User: What surface of this ANTAR domain-containing protein from Actinomycetes does my 63-residue minibinder cover?

Target: MTEANRLAVEFAELAQRLQGSDTDMTLAEALRAAIAAVDADLGGIMLVRNGRAESAAVSDEIVVRADELQLEAGDGPCLEAIAERERFIIEDTAEDDRWPNWCAGVKELGIRSVLSVRLQTAAGTLGALNLYARGTSHFSENDAVVGTILAAHASVALAADKERVELRSAIDSRHMIGMAQGMLMERFKLDREQAFSVLRRYSQDRNVKLREVAAQLVESRALPQ

Starting binder: MPRRKIVEYRIRRERDDDGRPAVKVSGFTERGEEVPFVQPLRVDSDLDFFRVARELVREVRAL

Structure prediction before any mutation:
């Protein structure tokens, strides 16, 4: 069996596992797979949400520091990959002049070569996958292709999970509030609007989210004090 | 028996019970098992996020 055939089988198996996992496990598995596939020493996934960058998955705290350094420096391959290009390879952080402040910082962390790959869907850019090595010239163009494939799988899973979580949260809240309204309507002979007003008043008076007041009513069959 | 080695960390922004911004970190073993959690910590700013995330990753690693 050729090396290419083994890699194809391994990627197919990984893709199947990623589709069946929750988001936290999916990101961790994608990161582990990427690190293993390119023999990186460290790695992470940085997401951009509401115009803010955050470390979403990391192999080590050093990676969180590398992400922080990009914000402090105002430059870096991850931020530029998100904005400008699909991917970057840095062969040596000591010699690369594209991001001088960031490279100096991560060199002090022991990071000498970098592969950054954009996380992207048709709906837009989600962030970047970053892979790091302590040796120089570690990442090849083949590694960048592998990273791009894994980033694409992670991107699909992230996009689907975000939509699913938003839908579930909206449905769950509406369902709970509706049950609480029904209970108040039956117990106190209120109409729907009156029952909702009661829930809202308790929520406001106690500084507790409306969904939580509704949940407490449904579970205990009593209004919270 | 030696503690399970944590090889990846998932970092998540969330809101605490009072609705304030917080950060939660989960650790994962080589087999993909989630390690029992460390309490989320509140954050005051975006720059604070990275400091808090590093602190929590260290705490989860020590579990």
């Amino acid at each position: 069996m050729t090396e290419a055939n083994r890699l194809a089988v391994e990627f197919a198996e990984l893709a199947q596992r990623l589709q069946g996992s929750d988001t936290d496990m999916t990101l961790a598995e994608a990161l582990r797979a990427a690190i293993a596939a390119v023999d990186a020493d460290l790695g992470g996934i940085m997401l951009v949400r509401n115009g803010r960058a955050e470390s979403a998955a990391v192999s080590d705290e050093i990676v969180v520091r590398a992400d922080e350094l990009q914000l402090e420096a105002g430059d870096g391959p991850c931020l530029e990959a998100i904005a400008e290009r699909e991917r970057f390879i840095i062969e040596d952080t000591a010699e690369d002049d594209r991001w001088p402040n960031w490279c100096a910082g991560v060199k002090e962390l022991g990071i000498r070569s970098v592969l950054s790959v954009r996380l992207q869907t048709a709906a837009g850019t989600l962030g970047a996958l970053n892979l790091y090595a302590r040796g120089t010239s570690h990442f090849s163009e083949n590694d960048a292709v592998v990273g791009t494939i894994l980033a694409a799988h992670a991107s699909v899973a992230l996009a689907a999970d975000k939509e699913r979580v938003e839908l579930r949260s909206a449905i769950d809240s509406r369902h709970m509030i509706g049950m609480a309204q029904g209970m108040l309507m039956e117990r106190f002979k209120l109409d729907r609007e009156q029952a909702f007003s009661v829930l809202r008043r308790y929520s406001q008076d106690r500084n507790v989210k409306l969904r939580e007041v509704a949940a407490q009513l449904v579970e205990s069959r009593a209004l919270p004090q | 028996m030696p503690r399970r080695k944590i090889v990846e960390y998932r970092i998540r922004r969330e809101r605490d019970d009072d609705g304030r911004p917080a950060v939660k970190v989960s650790g994962f073993t080589e087999r993909g098992e989630e390690v029992p959690f460390v309490q989320p910590l509140r954050v005051d700013s975006d720059l604070d996020f990275f400091r808090v995330a590093r602190e929590l990753v260290r705490e989860v690693r020590a579990l």

Model: It covers an exposed strand and the largely acidic helices beside it. The binder's first strand pairs with target Ala56 and Val58, while its helix lies along target Glu61 to Leu71. All structures and outcomes here are computed, and none is confirmed by experiment.

User: Should I expect D46P/F50Q to leave binding intact, or change it?

Model: Change it, much for the worse, in the prediction. In the binder's helix, Asp46 has a salt bridge to target Arg52, and Phe50 rests against target Val64 and Leu71. The variant has no reliable pose to show what replaces them.

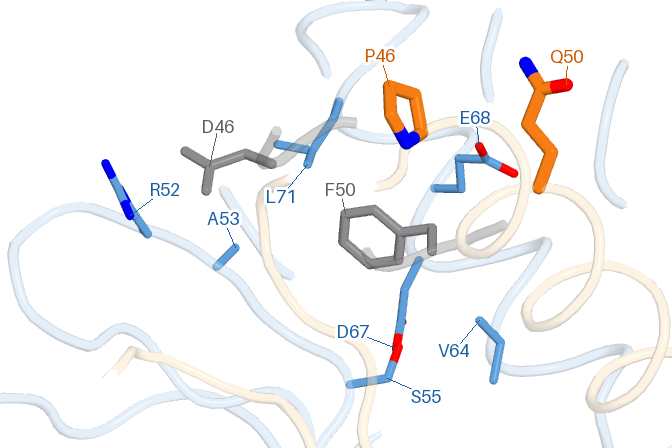
F50Q and D46P overlaid on the earlier pose near target Arg52 and Leu71, with old side chains gray, new ones orange and target residues blue. Dashes in these pictures mark polar contacts in a single prediction; some don't hold up in repeat predictions, and the text doesn't count them.

User: Would E8D/I11V/F28K/R61F disrupt binding?

Model: Yes, severely, according to the model, which finds no dependable pose. Binder Ile11 and Phe28 give up hydrophobic bulk, and Arg61 can no longer pair with target Asp60 and Glu61. No single change can be blamed.

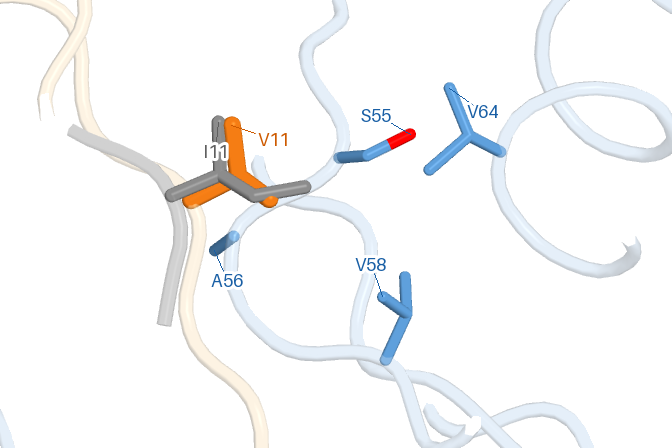
I11V overlaid on the earlier pose, beside target Ser55, Ala56 and Val58.

User: Sort E8A/D46P/F50Q/E55A into stronger binder, weaker binder or no change.

Model: Stronger, as predicted, and it becomes the incumbent. Binder Gln50 hydrogen-bonds to target Ser55, which phenylalanine's ring cannot do. Ala8 trades a salt bridge with target Arg32 for packing there and on Ala28, while position 55 stays off the interface. D46P/F50Q fails alone, so the rescue involves E8A, E55A or both, perhaps by reducing negative charge near an acidic target.

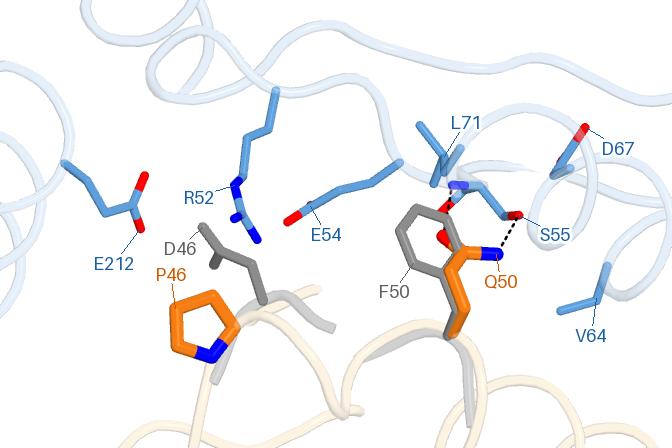
F50Q and D46P near target Arg52 and Ser55, with the old binder overlaid on the new pose.

User: What is the expected affinity change for D18R/V43T?

Model: A predicted increase, so both changes carry forward. Neither loop position holds a steady contact before or after, so the effect appears indirect. Binder Gln50 gains a hydrogen bond to the backbone of target Val64, and Pro46 reaches target Leu71.

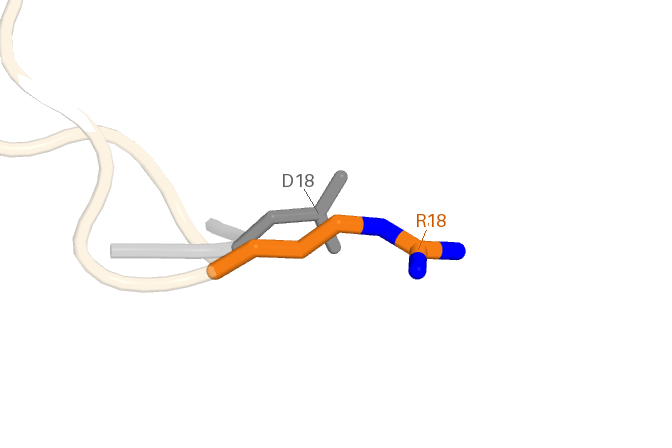
D18R, with no target residue close enough to draw.

User: Does I11L/F28S/R54M/R58Q preserve binding, or alter it?

Model: It sharply lowers predicted binding. Binder Leu11 keeps the strand pairing, but Ser28 loses most of phenylalanine's packing on target Asp24, Met25 and Ala28. Met54 and Gln58 forfeit salt bridges to target Glu68 and Glu61. These losses plausibly add up.

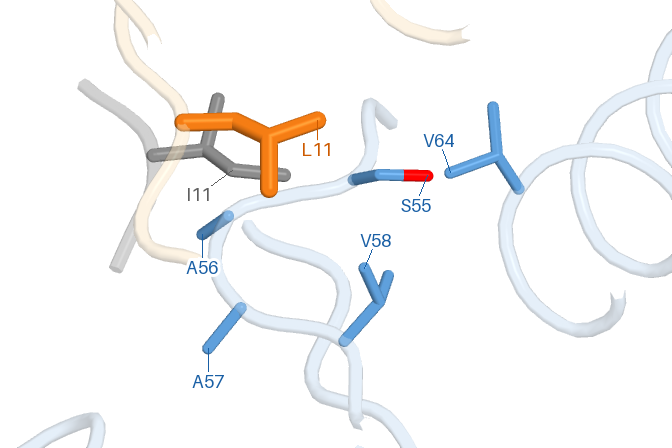
I11L beside target Ser55 to Val58.

User: Would P46E/Q50R disrupt binding?

Model: Yes, the modelled loss is large. Binder Glu46 touches target Arg52 without a salt bridge and drops proline's contact with target Leu71. Arg50 packs on target Glu68 and Leu71 but loses glutamine's hydrogen bonds, which may matter more here than complementary charge.

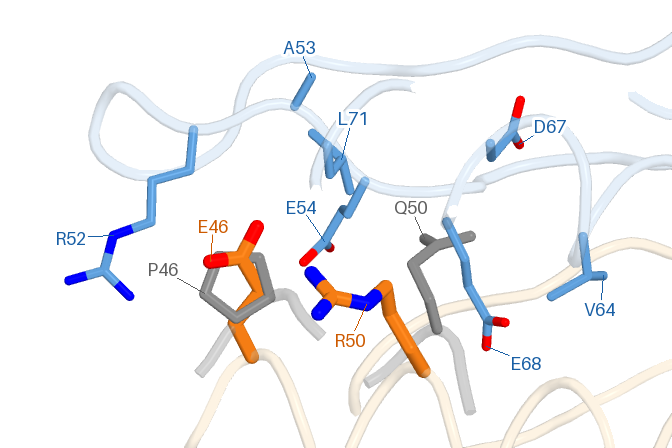
Q50R and P46E near target Arg52, Glu68 and Leu71.

User: Is R13E/Q50H stronger, weaker or unchanged?

Model: Weaker, by the prediction. Charge reversal at binder position 13 swaps a salt bridge with target Glu54 for one with target Arg49. His50 retains the hydrogen bonds to target Ser55 but not to the Val64 backbone. Either difference could be responsible.

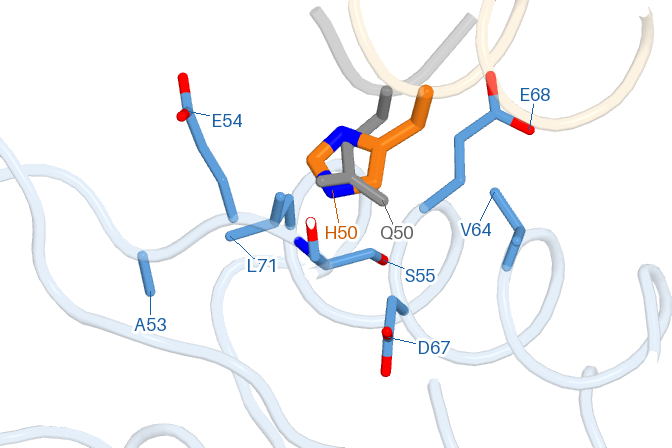
Q50H among target Glu54, Ser55, Val64 and Glu68.

User: How should affinity move with A8K/R12M/P46Q/L47V?

Model: Steeply down, the model suggests, with no trustworthy pose. Binder Lys8 would put positive charge by target Arg32, and Met12 cannot keep arginine's salt bridge to target Asp24. The helix changes also alter residues touching target Arg52, Leu71 and Glu68, so the cause stays open.

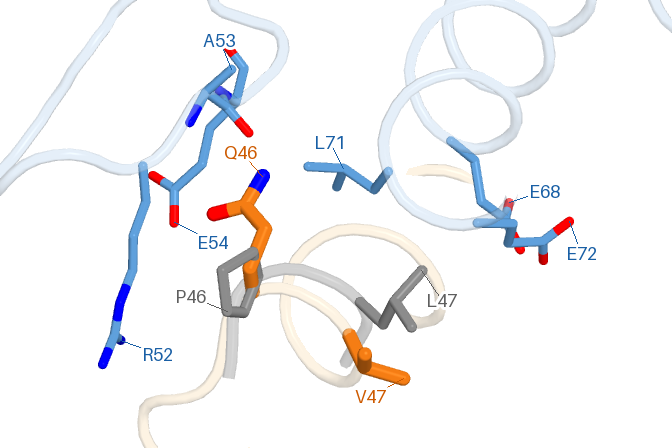
P46Q and L47V overlaid on the earlier pose, near target Arg52, Glu68 and Leu71.

User: Should I expect I11Y/P46W to leave binding intact?

Model: No, it is predicted to be much worse. Binder Tyr11 keeps the strand pairing and reaches target Val64, while Trp46 finds a hydrophobic patch including target Val48 and Leu79. Yet binder Gln50 loses its hydrogen bonds to the target backbone, suggesting that the bulky rings displace the helix.

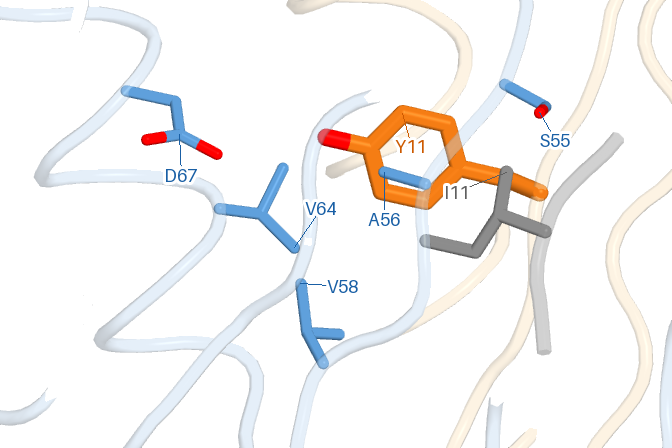
I11Y near target Ala56, Val58 and Val64.

User: Would E30R/L47I disrupt binding?

Model: No, predicted binding looks undisturbed, and the incumbent stays. Binder loop position 30 only grazes the target with either charge. Ile47 keeps leucine's contact with target Glu68 and adds Leu71, a conservative swap without evident benefit.

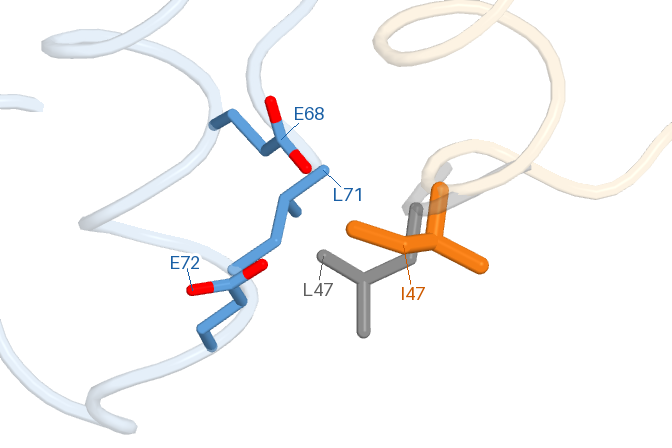
L47I beside target Glu68, Leu71 and Glu72.

User: Which bin takes R13K/S45M: stronger, weaker or no change?

Model: Much weaker, as computed. Binder Lys13 retains the salt bridge to target Glu54, Met45 loses serine's marginal touch on target Arg52, and Pro46 slips off target Leu71. Such small shifts do not explain so large a drop.

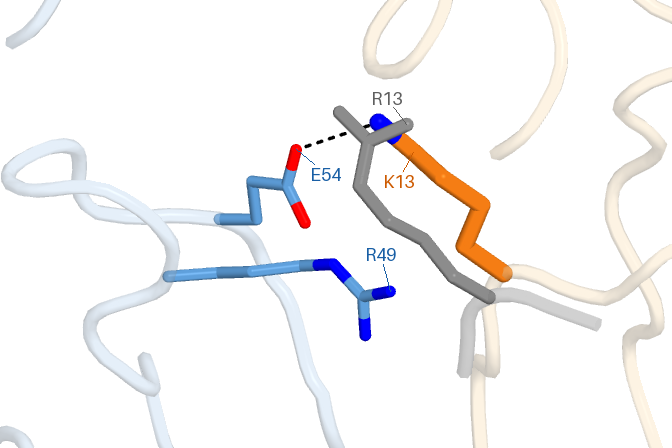
R13K near target Arg49 and Glu54.

User: What affinity change is expected for F37L/D48E?

Model: An increase in the prediction, making this the incumbent. Neither position, in the binder's third strand and helix respectively, contacts the target steadily before or after. Binder Leu47 newly touches target Glu72, so the helix may sit differently.

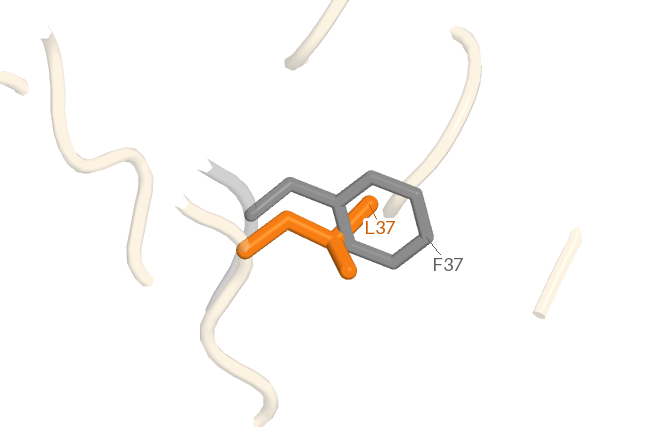
F37L, with no target residue within drawing range.

User: Does A8V/R10M leave binding as it is, or change it?

Model: It leaves predicted binding about level, and is not kept. Binder Met10 gives up salt bridges to target Asp24 and Asp161 and a hydrogen bond to the Ala56 backbone. Its added packing on target Ala28 and Ala57, with Val8 reaching target Arg32, may compensate.

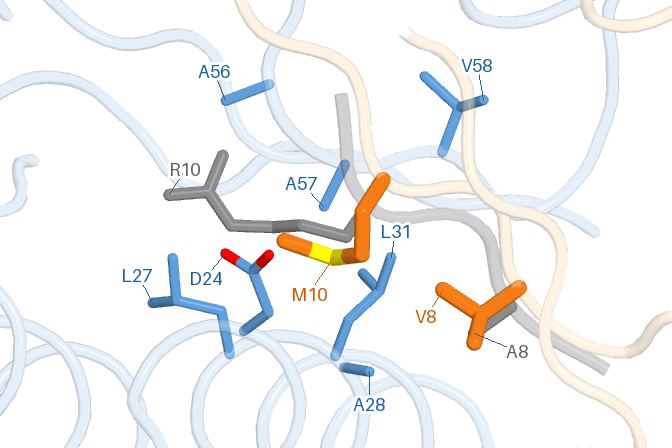
R10M and A8V near target Asp24, Leu27, Ala28 and Ala57.

User: Would R13Y/R54E disrupt binding?

Model: Yes, heavily, in the model, and no credible pose emerges. Both changes remove binder arginines that pair with target glutamates, Glu54 and Glu68 respectively. The binder's new glutamate would also face target Glu68, where repulsion is likely.

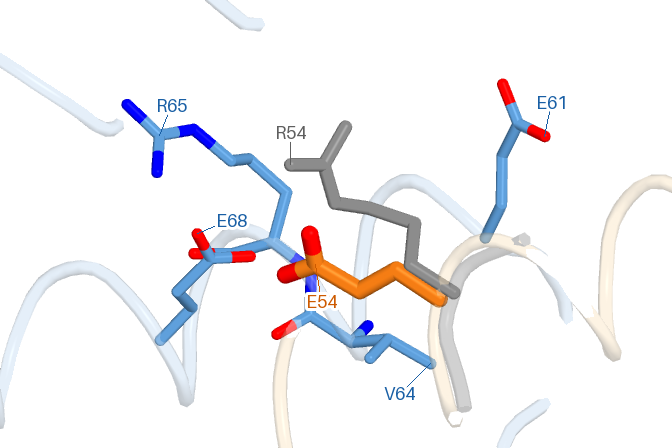
R54E overlaid on the earlier pose, near target Val64, Arg65 and Glu68.

User: Sort R10M/Q50N into stronger, weaker or no change.

Model: Weaker, the prediction says. Binder Met10 again trades salt bridges for packing. The shorter Asn50 still hydrogen-bonds to target Ser55 but misses the backbone there and at Val64. Since R10M is tolerated alongside A8V, suspicion falls on Q50N, though Val8 may have masked a cost.

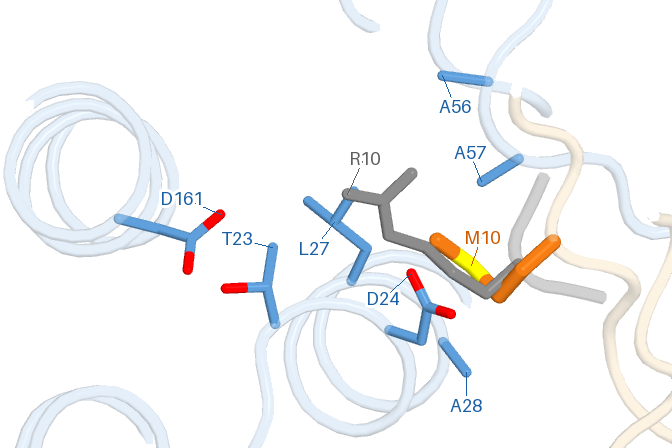
R10M near target Asp24, Leu27, Ala57 and Asp161.

User: Which design comes out best, and what does this target want?

Model: The best carries E8A/D18R/F37L/V43T/D46P/D48E/F50Q/E55A. It is predicted to bind far better than the start, with a confidently modelled interface.

Final binder: MPRRKIVAYRIRRERDDRGRPAVKVSGFTERGEEVPLVQPLRTDSPLEFQRVARALVREVRAL

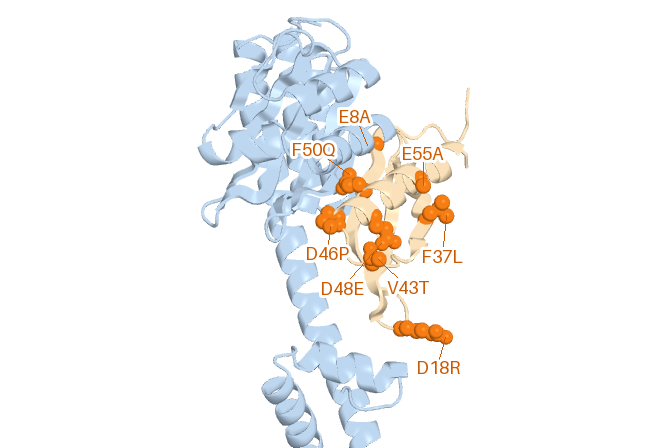
The final complex, with the target pale blue, the binder pale orange and side chains that differ from the start as orange spheres.

The predictions favor a binder strand paired with target Ala56 and Val58 through Tyr9 and Ile11, with Phe28 covering target Met25 and Ala28 and a small nonpolar residue at position 8. They favor arginines facing the target's acids: binder positions 10 and 12 at Asp24 and Asp161, 13 at Glu54, 51 and 54 at Glu68, 58 at Glu61 and 61 at Asp60. Position 10 can also take methionine, at least alongside Val8. In the context of the other retained changes, glutamine suits binder position 50, reaching the backbone of target Ser55 and Val64.

They disfavor variants that strip several salt bridges along with aromatic packing, put acids at binder positions 13 or 54, replace Gln50, or add large rings at both 11 and 46. Every variant combines changes, so these preferences remain inferences about individual positions.